# A nanobody against a lipoyl-binding domain

The starting design is a nanobody that rests its CDR2, its CDR3 and part of its framework against a lipoyl-binding domain-containing protein from Actinomycetes. Every structure and change in binding described here is predicted, not measured.

Target: MGDVVPVKMPKLTMAATEATFLEWLVEDGAAVAEGEPIYTVATDKVENEVESPATGTLRHGDAEPETDYPVGTQLGMIETR

Starting binder: QWQLVESGGGLVQAGGSLRLSCTASGFTVSDHAMGWYRQTAGNEREWVAFIFTRGRTLYADSVKGRFTISRDNAKNTVYLQMNSLKPEDTAVYYCATSLDPDDDELSWGQGTPVTVSS

The two are predicted to dock like this:
């Protein structure tokens, strides 16, 4: 399926099974480029910006700030057409 | 050992309505973002509607205001209510989700064909 790329909670460390969603850096519906930071996440001691996996339009899902989600949880999507 | 089974497709006149169902087994639909997609002959599949785990819904511009995605967690089923159907809605409709946390590849049902006649 080439018109949507999921935005998922990343595996920040080899041992992590979940991470905390902190905030979106880019507004819902805004254009993003592959590699552009689009949200922040944290584990115990590490806070990271996560980059867009594709160029397109960012659609937020329904992740709540400062909430833990399992690695692989779909947080949003990039609409590429 | 998961499965997605779409149903509810058929032949309908323009202006009519259909409700598609997607019943899952082997996983819980409310734990995943679930999507409906469609494919016309000779074209790639395109997304139509999404429902996220807490219930936020998104729609492609071509179907906004006419289609509604919903789910019934007790039946482990996602629905697509299609109203005001147009001939250009003719397609095979698929439900899909991403089940592998390490992979963006979607898991698909078999599809249910919808034909909208003039």
């Amino acid at each position: 399926m080439g018109d949507v790329v999921p935005v998922k909670m990343p595996k920040l460390t080899m041992a992590a099974t979940e991470a905390t969603f902190l905030e979106w850096l880019v507004e819902d519906g805004a254009a993003v480029a592959e590699g552009e930071p689009i949200y922040t996440v944290a584990t115990d001691k590490v806070e990271n910006e996560v980059e867009s996996p594709a160029t397109g339009t960012l659609r937020h899902g329904d992740a709540e700030p400062e909430t833990d989600y399992p690695v692989g949880t779909q947080l949003g999507m990039i609409e590429t057409r | 050992q998961w499965q997605l089974v779409e149903s509810g497709g058929g032949l309908v006149q323009a202006g009519g309505s259909l409700r598609l169902s997607c019943t899952a087994s082997g996983f819980t639909v409310s734990d995943h973002a679930m999507g409906w997609y469609r494919q016309t002959a000779g074209n790639e599949r395109e997304w139509v509607a999404f429902i996220f785990t807490r219930g936020r819904t998104l729609y492609a511009d071509s179907v906004k205001g006419r289609f509604t995605i919903s789910r019934d967690n007790a039946k482990n089923t996602v629905y697509l209510q299609m109203n005001s159907l147009k001939p250009e809605d003719t397609a095979v409709y698929y439900c899909a989700t991403s089940l592998d946390p390490d992979d963006d590849e979607l898991s698909w049902g078999q599809g249910t064909p919808v034909t909208v006649s003039s």

Numbering runs sequentially along each chain, without an antibody scheme. The binder's W47 and F50 lie on target strand residues V4 and M77. CDR2 follows the target loop around D62, while CDR3 reaches the target's P6 and K8.

## CDR2 and the target's D62 loop

Is binding diminished by the swap T53→S? No, it is predicted to be about the same. Both side chains only graze the target's D62, so threonine's extra methyl group probably contributes little. The starting design stays.

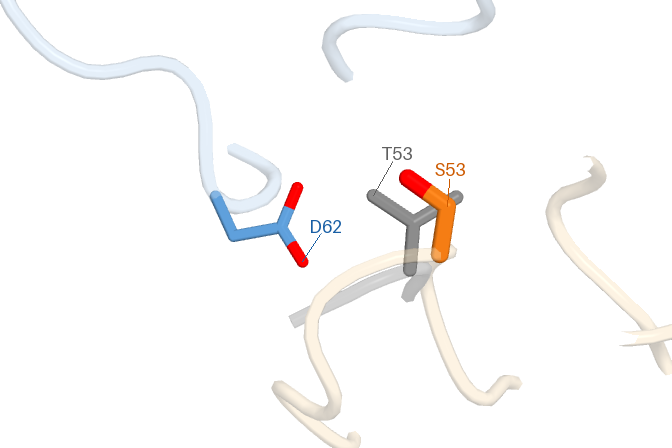
T53→S beside target D62, with the old side chain gray, the new one orange and target residues blue. Dashes in these pictures mark polar contacts in a single prediction; a bond that most other predictions lack is treated as absent in the text.

Should we expect R54→T to boost binding? No, expect a steep decline. The arginine lies against the target's D62 and E64, with a backbone hydrogen bond to D62 and a salt bridge to E64. With threonine, no reliable pose emerges. A short, neutral residue may serve this acidic patch poorly.

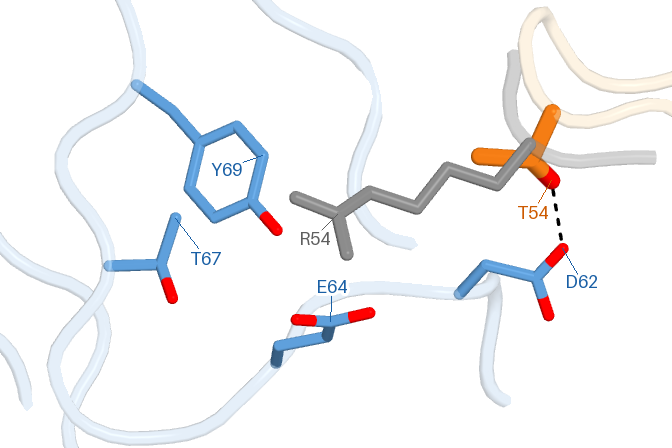
R54→T with target D62, E64, T67 and Y69.

What does R56→N do to the interaction? It is predicted to loosen it greatly. R56 forms a salt bridge with the target's D28, hydrogen-bonds to the H60 backbone, rests on G61 and D62, and bonds to D62 through its own backbone. The asparagine variant cannot be placed with confidence, so we cannot tell which contact, if any, is missed.

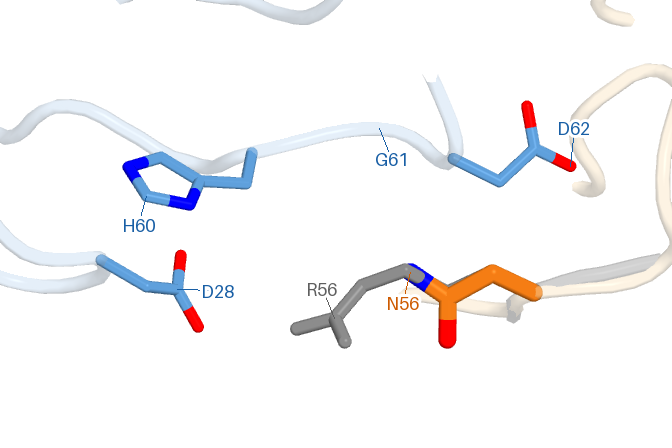
R56→N with target D28, H60, G61 and D62.

Is binding diminished in the F52→H variant? Yes, the predicted loss is large. Phenylalanine covers the target's G61 and G76, whereas histidine leaves the pose uncertain. Glycines expose flat backbone, which may suit a nonpolar ring better than a smaller, polar one.

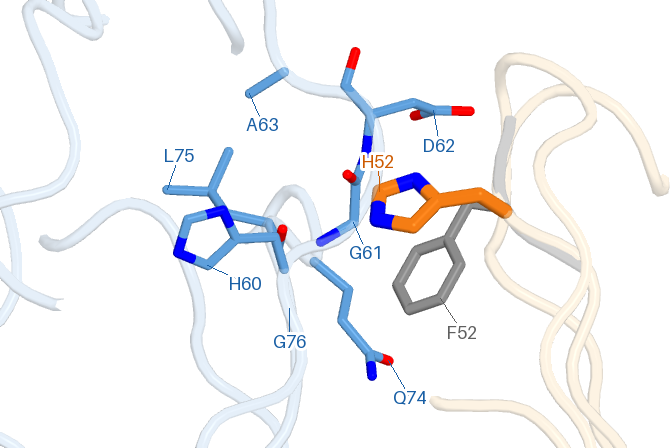
F52→H laid onto the earlier design's pose, near target G61, D62 and G76.

Should we expect a boost from F52→Q? No, expect a sharp fall, again without a dependable pose. Glutamine is flexible and polar, and presumably cannot replace the ring over those glycines.

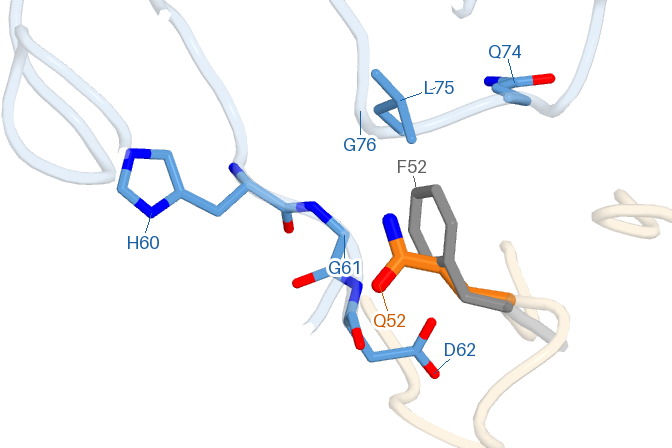
F52→Q laid onto the earlier design's pose, near target G61, Q74 and G76.

## CDR3 and the target's K8

What does S98→M do to the interaction? It tightens the modelled interaction, giving the best design so far. Serine's hydrogen bond to the target's K8 disappears, as does the backbone bond from the binder's D100 to that lysine. Methionine instead nestles against the target's P6, K8 and Q74, and this broader packing seems to outweigh the losses.

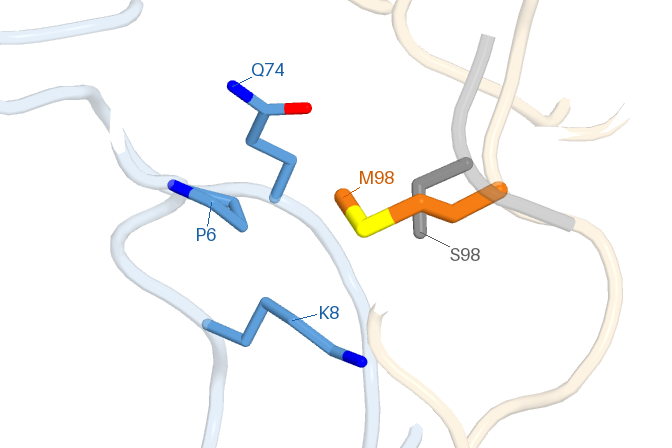
S98→M with target P6, K8 and Q74.

## Position 56 in CDR2

Is binding diminished by R56→P? Yes, predicted binding is far weaker, and no convincing pose is found. Proline cannot reach the target's D28 as arginine does. It also restricts the backbone and lacks an amide hydrogen, which may disrupt the bond to the target's D62.

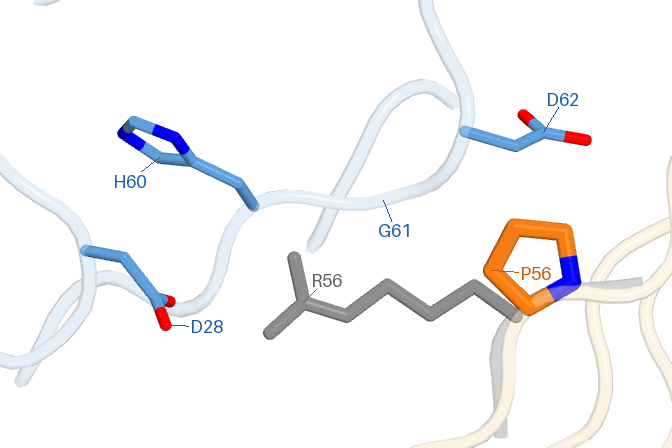
R56→P with target D28, H60, G61 and D62.

Should we expect R56→G to boost binding? Yes, a boost is predicted, and this swap joins M98 in the best design so far. Glycine keeps only the backbone bond to the target's D62. Elsewhere, the binder's R54 gains contact with the target's Y69, and its P101 replaces D103 in bonding to the target's K8.

Arginine's side chain is therefore dispensable, although asparagine and proline both fare badly. Perhaps glycine's flexibility lets the loop settle in a way that neither permits.

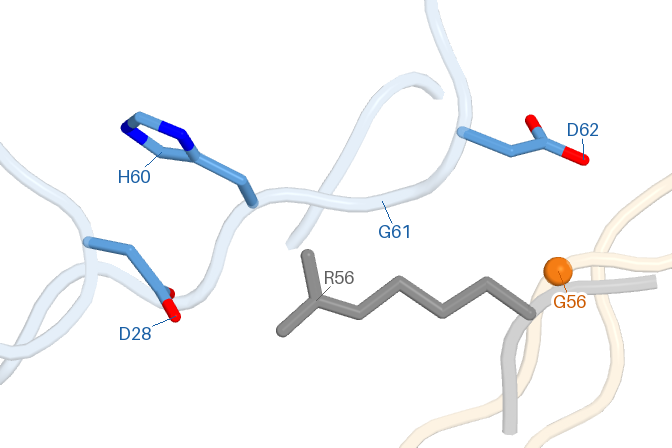
R56→G with target D28, H60, G61 and D62.

## CDR3 along the target's P6 and K8

What do M98→S and D104→N do together? They are predicted to tighten the interaction, and both carry forward. Position 98 trades methionine's packing for its original hydrogen bond to the target's K8. Position 104 stays against the target's P6 but gives up the salt bridge that aspartate makes with K8 at this stage.

Backbone bonds to K8 return from the binder's D100 and D103, while that from P101 goes. This arrangement may hold the lysine better, but neither swap can be credited alone.

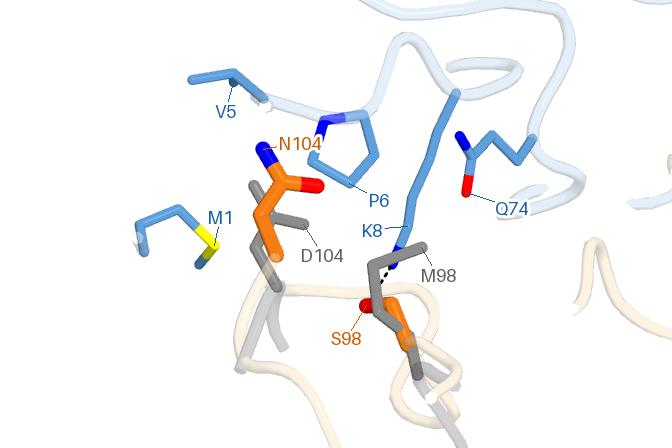
M98→S and D104→N with target V5, P6, K8 and Q74.

Is binding diminished in the S98→A variant? Yes, computed binding drops steeply. Without the hydroxyl, alanine merely brushes the target's K8. The binder's D100 also loses its bond to K8, and a new one from N104 apparently cannot compensate. Position 98 seems to need a real contact, whether serine's hydrogen bond or methionine's packing.

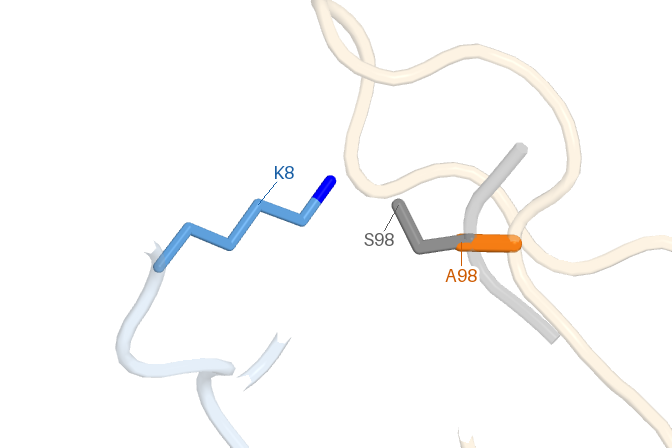
S98→A beside target K8.

## CDR2 and the surrounding face

Should we expect F50→Y with G55→V to boost binding? No, expect a large decline. Tyrosine keeps phenylalanine's contact with the target's M77 but loses V4, while valine preserves the backbone bond to the target's D62. The binder's N104 gains contact with target V5, but its W47 loses hold of target D3. Added bulk may shift the whole face, though either swap could be responsible.

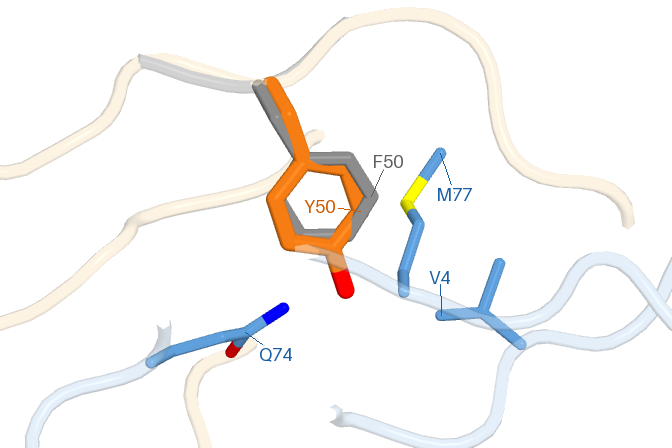
F50→Y with target V4, Q74 and M77.

What do F52→V and the CDR3 swap D100→L do to the interaction? They greatly loosen it in the prediction, leaving no trustworthy pose. In the best design so far, F52 spans the target's G61, D62, Q74, L75 and G76, and D100's backbone bonds to the target's K8. Losing the ring is a plausible cause given earlier rounds, but leucine may contribute.

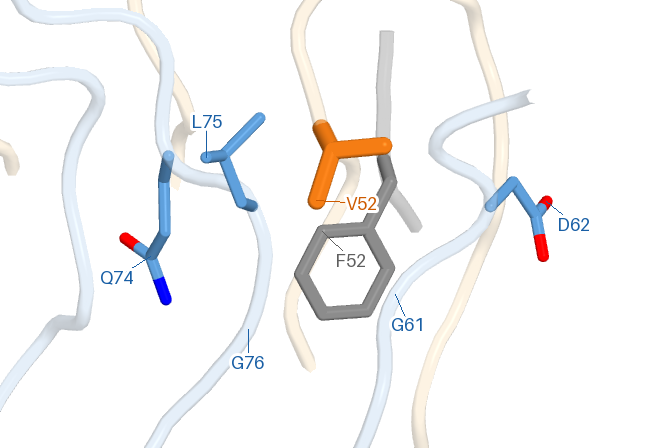
F52→V with target G61, D62, Q74, L75 and G76.

Is binding diminished by R54→Y? Yes, it is predicted to be much weaker. Tyrosine hydrogen-bonds to the target's D62 backbone and touches D62, A63, Y69 and T73. However, arginine's salt bridge to E64 is gone, and the binder's W47 no longer presses against target D3. Aromatic packing seems a poor substitute for positive charge here.

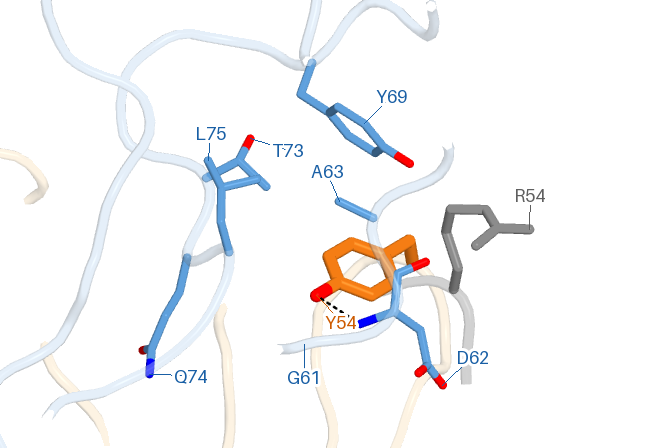
R54→Y with target D62, A63, Y69 and T73.

Should we expect a boost from A33→S with R54→D? No, expect a severe decline, with the pose unresolved. Beforehand, A33 in CDR1 touches the target's Q74, and R54 pairs with the target's E64. Aspartate would probably be repelled by that acidic loop, although this round does not separate its effect from serine's.

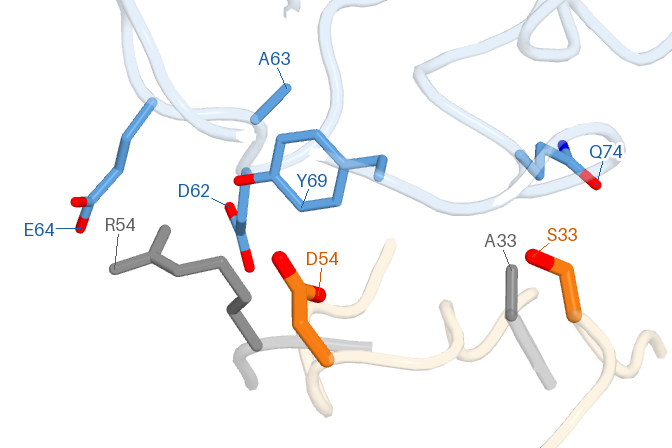
A33→S and R54→D with target D62, E64, Y69 and Q74.

What do G55→Y and N104→T do to the interaction? They loosen the modelled interaction considerably. Tyrosine retains the backbone bond to the target's D62, and threonine touches the target's V5 as well as P6. Yet the binder's W47 loses its contacts with target D3, and its E44 comes near that like charge. Both rounds that enlarge G55 disturb W47, which is suggestive, but each includes another swap.

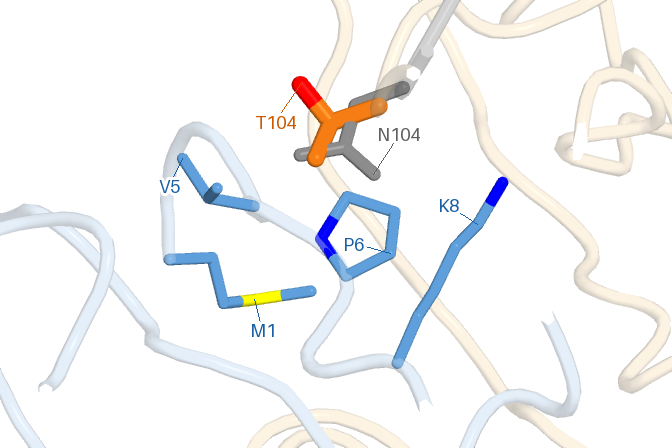
N104→T with target M1, V5, P6 and K8.

Is binding diminished by F52→I with L106→Y? Yes, the computed loss is large, and the binder's placement becomes unreliable. L106 in CDR3 only skims the target's M1, whereas F52 covers the patch around the target's G61 and G76. Hydrophobicity without a flat ring may be insufficient, though the new tyrosine could share the blame.

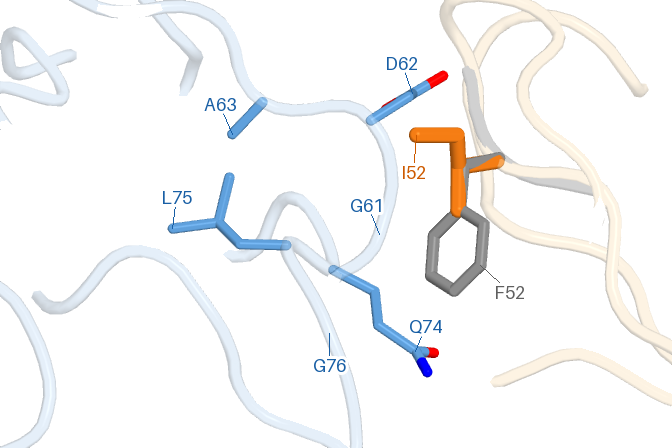
F52→I laid onto the earlier design's pose, near target G61, D62, Q74 and G76.

## The whole interface

The best design overall comes from round nine. It differs from the start by R56→G and D104→N, has a confidently modelled interface, and is predicted to bind far better.

Final binder: QWQLVESGGGLVQAGGSLRLSCTASGFTVSDHAMGWYRQTAGNEREWVAFIFTRGGTLYADSVKGRFTISRDNAKNTVYLQMNSLKPEDTAVYYCATSLDPDDNELSWGQGTPVTVSS

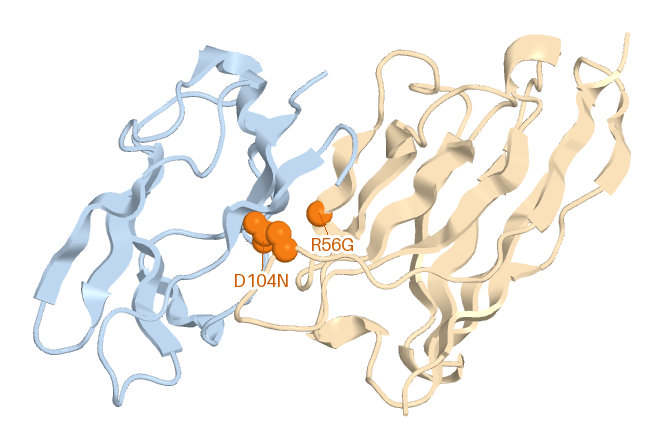
The final complex, with the target pale blue, the binder pale orange and the side chains that differ from the start as orange spheres.

The predictions favor a binder with a flat, nonpolar F52 over the target's glycines and a positive R54 beside the target's E64. They favor glycine at binder position 56, whose backbone joins those of 54 and 55 in bonding to the target's D62. In CDR3, they favor the small, polar S98 together with neutral N104, with S98 and the backbones of D100 and D103 holding the target's K8. The binder's aromatic W47 and F50 cover the target's V4 and M77, though neither is tested alone.

They disfavor polar replacements at binder position 52, loss of the positive charge at 54, asparagine or proline at 56, and alanine at 98. Branched side chains at 52, tyrosine at 50 and bulk at 55 also look risky, but that evidence comes only from paired swaps.